The target is a DUF6314 domain-containing protein from Rhodobacterales.

Target sequence: MRGLEGFLGTWQLEREISHGDGSSARFEGVAEWRPEGEGAVYVERGELMMGQGRFAAERRYLWDRDLRVFFDDGRFFHQVPEEGGAAAHWCDPDQYDVHYDFSRWPEWQARWQVRGPRKDYVMVSRYLPVGPSKQ

Starting nanobody, numbered sequentially along its chain: AVQLQASGGGFVQPGGSLRLSCAASGFTFSRDTMGWFRQAPGKEREFVSSIDSFDGSTNYADSVKGRFTISRDNSKNTVYLQMNSLRAEDTATYYCAKGDDIYYLEEMDYWGQGTQVTVSS

Co-folded model of the target and the binder:
Amino acid sequence: MRGLEGFLGTWQLEREISHGDGSSARFEGVAEWRPEGEGAVYVERGELMMGQGRFAAERRYLWDRDLRVFFDDGRFFHQVPEEGGAAAHWCDPDQYDVHYDFSRWPEWQARWQVRGPRKDYVMVSRYLPVGPSKQ
Amino acid sequence: AVQLQASGGGFVQPGGSLRLSCAASGFTFSRDTMGWFRQAPGKEREFVSSIDSFDGSTNYADSVKGRFTISRDNSKNTVYLQMNSLRAEDTATYYCAKGDDIYYLEEMDYWGQGTQVTVSS
């Protein structure tokens, strides 16, 4: 079941970021969907490794029961397709495209492509459940 | 034009706290990355912390992790750096900067004038 309940709880998160110029970054950490009202608060926390640097990193989103994703200030971000597939967000002048792959559930990934006059990268986030099997 | 104005520096004893502010104008605050950098005399400028105005992501250098907290107030176009448990090695001129994305931290476009933080017993 890939409704909101399927995402609740804690996930291992690994992320690879590839820039158009050939440079890369990695993130390793934990993501959690915490129930709140009819939706959930998404929090990820871990280490971003970029160049020679290592940075403690954190990010938050709000998800509703229909899998709409909002920024922490309430602005709409995108709709997650229940069966996987594409979504997008235009933030002038930058385009954010994502593809959700749920075909190996409960392992899944989101692949982002971000393009703009000053941005050019692909970001792949891979989620693995933590603890007892989610089947 | 983009303008960044850092303030809140001063003298403080080891273990003390300061809060820096960076007031921003001339751009859409909600889609850029804001960062704090510092430079001590005779040393290269180093990254301290960043916050992504697009999605709120935060990053910290290991040397300040757990002691410094970055935050933002989009209604005031302002970014804050709460510095706790200050140490002598935190003494530096602190600069606020603006860039495109958290994945471009080494490519900040605009820099404010600095504010001096001095930690001395």

All structures and binding outcomes here are computed predictions, not experimental measurements.

## Trial 1: Position 54

In the starting design, the first parent, F54 of CDR2 nestles among the target's F71, F77, H89, C91 and Y96. Is F to I at position 54 tolerated without loss of predicted affinity?

Result: No, predicted affinity falls sharply, and the variant cannot be placed reliably. Branched isoleucine probably fits this aromatic pocket less well than a flat ring.

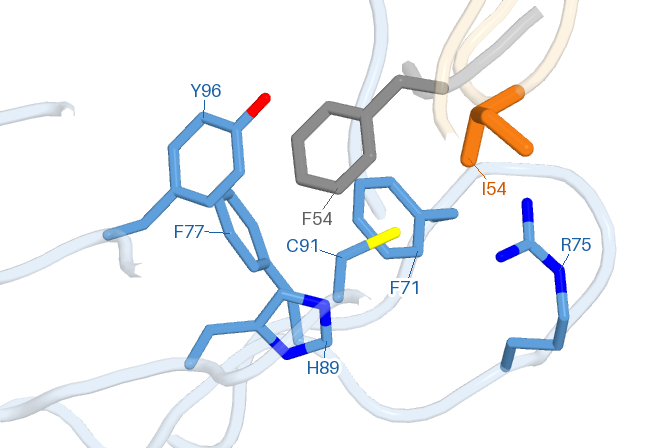
F to I at position 54, with the old side chain gray, the new one orange, and target residues including F71, F77 and Y96 blue. Only one of the repeated predictions is pictured each time, with dashes for its possible hydrogen bonds; the text counts only contacts that most of the models share.

## Trial 2: Positions 55 and 103

Binder D55 forms a salt bridge with target R59 and a hydrogen bond with Y61, while Y103 of CDR3 lies against target I17, L48, Y121 and M123. What's the verdict on D to M at position 55 with Y to L at position 103?

Result: Unfavorable, with weaker predicted binding. No dependable pose emerges. Losing the charge, the ring or both could be responsible.

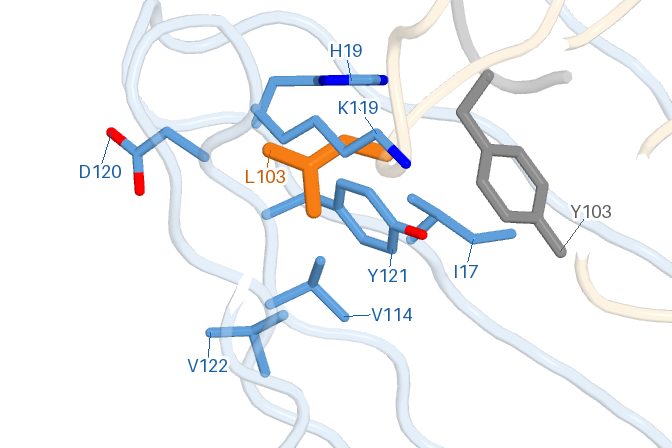
Y to L at position 103, overlaid on the parent's pose near target I17, H19 and Y121.

## Trial 3: Position 54

The parent's F54 occupies the target's aromatic pocket, its backbone hydrogen-bonded to target R75. Can F to W at position 54 be regarded as beneficial?

Result: No, it is predicted to be detrimental, and the binder's placement is uncertain. Tryptophan may be too bulky, suggesting that shape matters as well as aromaticity.

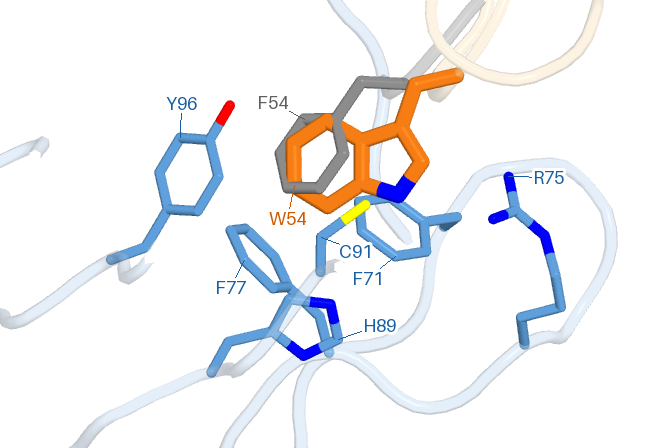
F to W at position 54 among target F71, F77, H89 and Y96.

## Trial 4: Position 101

In CDR3, D101 makes a salt bridge to target K119 and a hydrogen bond to Y121. What impact does D to Y at position 101 have?

Result: Predicted binding strength decreases greatly, with no trustworthy pose. A large neutral ring may be a poor substitute for a compact acid beside lysine.

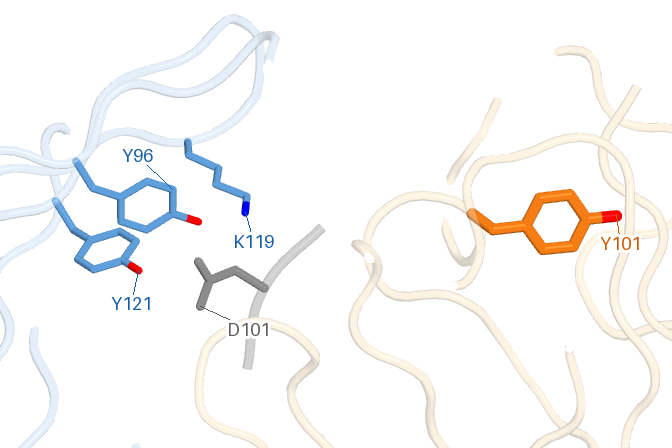
D to Y at position 101, overlaid on the parent's pose beside target Y96, K119 and Y121.

## Trial 5: Position 100

D100 of CDR3 pairs with target R118, and its backbone hydrogen-bonds to K119. Up, down or flat: where does D to E at position 100 take predicted binding?

Result: About flat, so the parent stays. E100 keeps the salt bridge but loses the backbone bond. The flexible arginine can apparently reach an acid of either length.

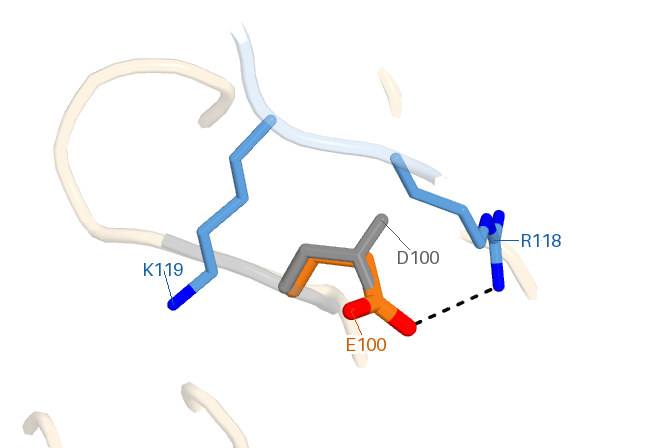
D to E at position 100 beside target R118 and K119.

## Trial 6: Positions 54 and 101

Binder F54 fills the aromatic pocket, and binder D101 engages target K119 and Y121. Does F to N at position 54, together with D to N at position 101, weaken modelled binding?

Result: Yes, it is predicted to do so severely, leaving no clear binding arrangement. One amide replaces a hydrophobic ring and the other a charge, and their effects cannot be separated.

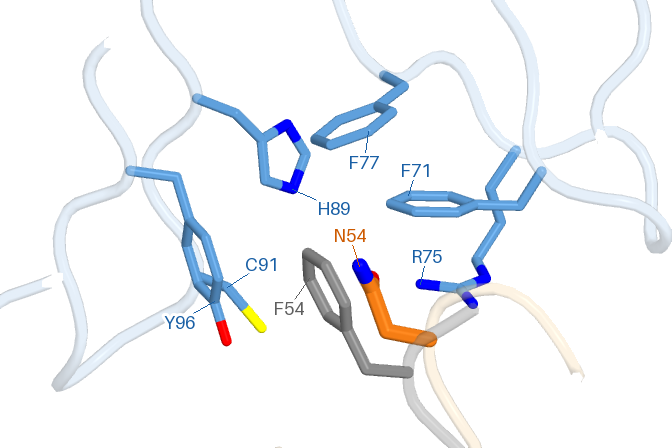
F to N at position 54, superimposed on the parent's pose among target F71, F77 and Y96.

## Trial 7: Positions 56 and 101

G56 of CDR2 only grazes target E58 and D72, while binder D101 pairs with target K119. Is G to P at position 56 tolerated alongside D to N at position 101?

Result: No, much of the predicted affinity is lost, and the pose is unresolved. Proline might distort the loop, the missing charge might matter, or both.

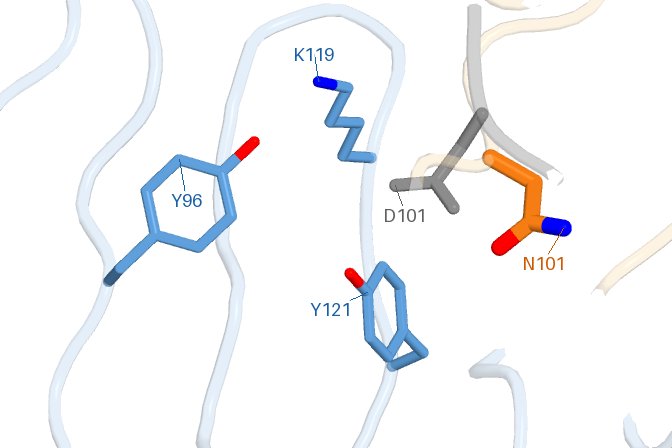
D to N at position 101 near target Y96, K119 and Y121.

## Trial 8: Position 59

N59 of CDR2 rests against the target's F55. What's the verdict on N to D at position 59?

Result: Unfavorable, with far weaker predicted binding and no reliable complex. The two side chains are similar in size, so the likely cost is putting a charge against a hydrophobic ring.

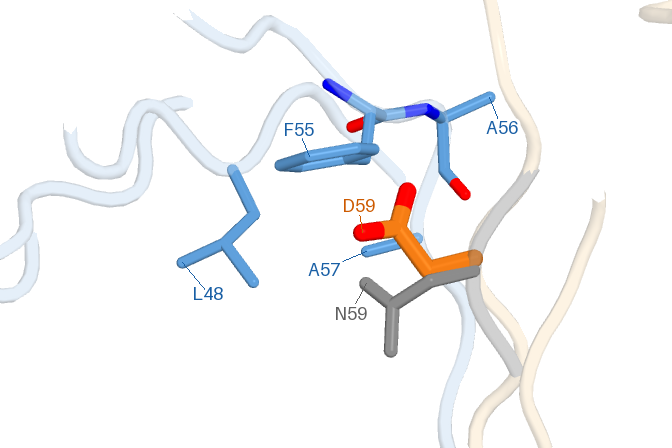
N to D at position 59, overlaid on the parent's pose near target L48, F55 and A56.

## Trial 9: Position 101

The parent still has D101, bonded to target K119 and Y121. Can D to S at position 101 be considered beneficial?

Result: No, it is predicted to be highly detrimental, and the binder finds no convincing position. Small serine and large tyrosine both fare badly, suggesting that this parent needs aspartate's charge or particular shape.

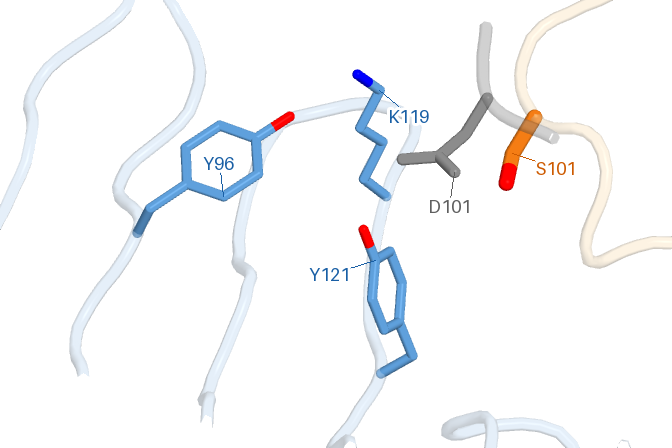
D to S at position 101 beside target Y96, K119 and Y121.

## Trial 10: Position 104

Y104 of CDR3 touches target H19, K119 and Y121, and hydrogen-bonds to H19 and the backbone of D120. What is the impact of Y to R at position 104?

Result: Predicted binding strength increases greatly, and this variant becomes the parent. R104 stays against H19 and forms a salt bridge with target D21. That new charge pair plausibly drives the gain, which comes even though binder D101 loses its salt bridge and hydrogen bond.

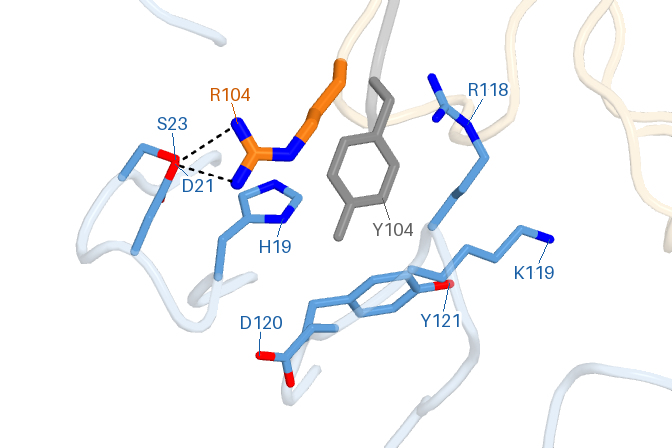
Y to R at position 104 with target H19, D21, K119 and Y121.

## Trial 11: Position 54

In the new parent, F54 still meets target F71, F77, H89, C91 and Y96. Does F to D at position 54 send predicted binding up or down, or leave it flat?

Result: Far down, in the prediction. D54 touches only C91, and binder D55 loses its hydrogen bond to target Y61. New backbone-mediated bonds nearby apparently cannot make up for a small acid in a largely hydrophobic pocket.

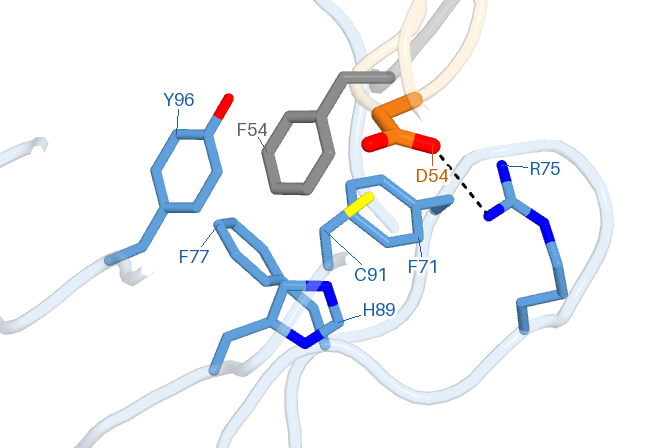
F to D at position 54 among target F71, F77, C91 and Y96.

## Trial 12: Position 57

S57 of CDR2 leans on the target's R59. Does S to D at position 57 weaken modelled binding?

Result: Yes, modelled binding is much weaker. D57 gains a salt bridge to R59, but binder D55 loses its packing against that arginine and its hydrogen bond to target Y61. The two acids may compete, so that an added charge pair upsets a better arrangement.

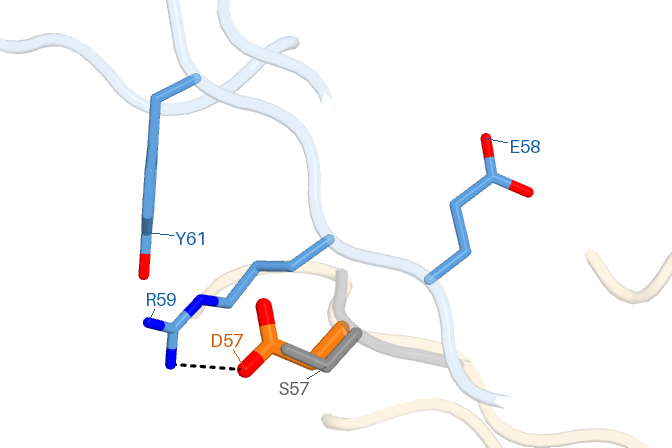
S to D at position 57 beside target E58, R59 and Y61.

## Trial 13: Position 105

L105 of CDR3 contacts the target's M50 and F55. Is L to P at position 105 tolerated without loss of predicted affinity?

Result: Yes, predicted affinity even improves, and the mutation is carried forward. P105 sits against target L48 and F55, while new hydrogen bonds join binder Y103 to target R59 and binder R104 to target S23. Proline may hold the loop in a shape that suits its neighbours.

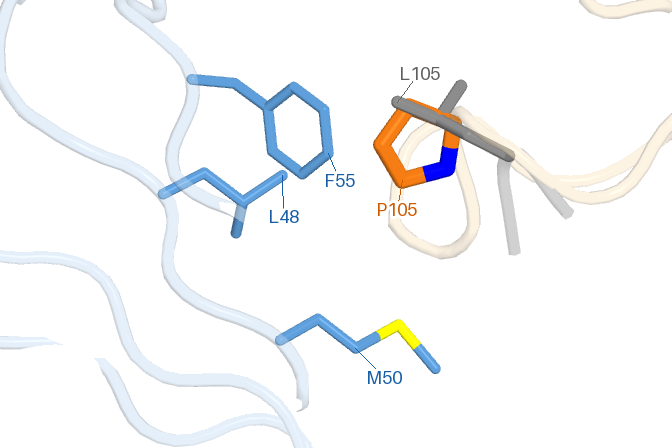
L to P at position 105 near target L48, M50 and F55.

## Trial 14: Positions 31 and 103

R31 of CDR1 touches target P93. Binder Y103 covers target I17, L48, Y121 and M123 and hydrogen-bonds to R59. What's the verdict on R to H at position 31 with Y to R at position 103?

Result: Unfavorable, as predicted binding weakens. H31 gains hydrogen bonds to target D94 and the backbone of D92, but R103 gives up L48 and M123 and brings its positive charge near R59. Position 103 seems the likelier cause, though neither mutation is tried alone.

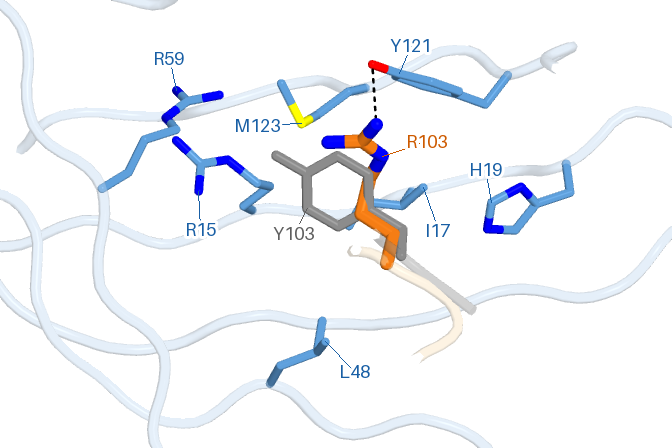
Y to R at position 103 among target I17, L48, R59 and Y121.

## Trial 15: Positions 57 and 106

Binder S57 lies against target R59, and E106 of CDR3 against target F55. Can S to A at position 57 with E to L at position 106 be regarded as beneficial?

Result: Yes, the pair is predicted to be beneficial, and both mutations join the parent. A57 keeps the R59 contact, L106 touches target Q52 and F55, and binder P105 now reaches target M50. Leucine probably suits this hydrophobic patch better than glutamate, but either mutation could supply the gain.

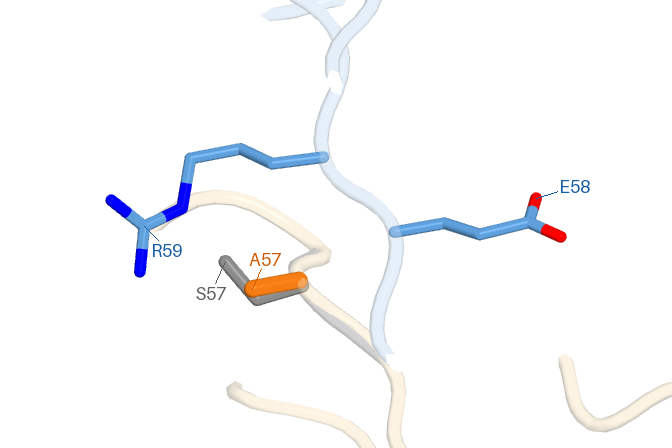
S to A at position 57 beside target E58 and R59.

## Trial 16: Positions 54 and 55

Binder F54 sits in the aromatic pocket, and its neighbour D55 bonds with target R59 and Y61. What is the impact of F to V at position 54 with D to K at position 55?

Result: Predicted binding strength decreases steeply, without a credible pose, so the parent stays. Valine may underfill the pocket, and lysine may be repelled by R59.

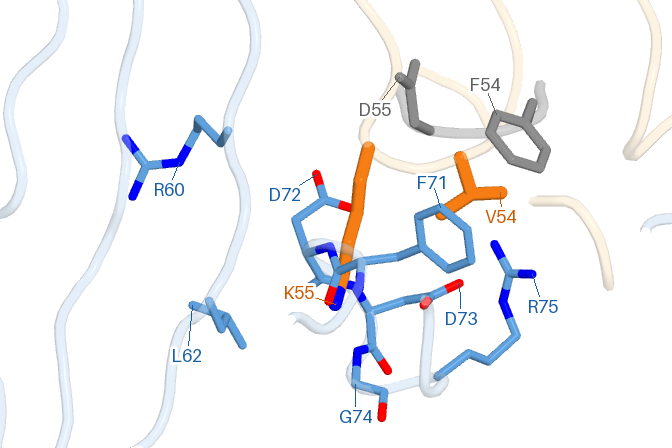
F to V at position 54 and D to K at position 55, overlaid on the parent's pose near target F71, D72 and R75.

## What the predictions favor

The best design comes from trial 15 and is predicted to bind far better than the start. It carries S to A at position 57, Y to R at position 104, L to P at position 105 and E to L at position 106.

Its sequence: AVQLQASGGGFVQPGGSLRLSCAASGFTFSRDTMGWFRQAPGKEREFVSSIDSFDGATNYADSVKGRFTISRDNSKNTVYLQMNSLRAEDTATYYCAKGDDIYRPLEMDYWGQGTQVTVSS

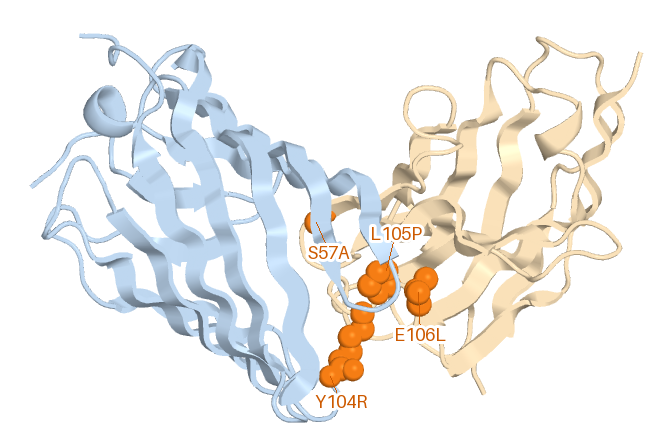
The whole final complex, with the target pale blue, the binder pale orange and the mutated side chains as orange spheres.

In CDR2, the predictions favor phenylalanine at position 54 for the target's aromatic pocket, and aspartate at 55 for target R59 and Y61. Positions 57 and 59 do better with compact neutral side chains than with aspartate. Binder T58 and Y60 pair backbone to backbone with a target strand at E58 and A56.

In CDR3, they favor either acid at position 100 for target R118, aspartate at 101, and tyrosine at 103 over target I17, L48, Y121 and M123. Arginine at 104, reaching target D21, gives the largest predicted gain. Proline at 105 and leucine at 106 cover the patch around target F55, although the leucine is supported only together with binder A57.

The changes to avoid, by these predictions, are replacing the phenyl ring at position 54, adding an acid at 57 or 59, and removing the aspartate at 101. On the less certain evidence of paired mutations, positive charges at 55 or 103, close to target R59, are also disfavored.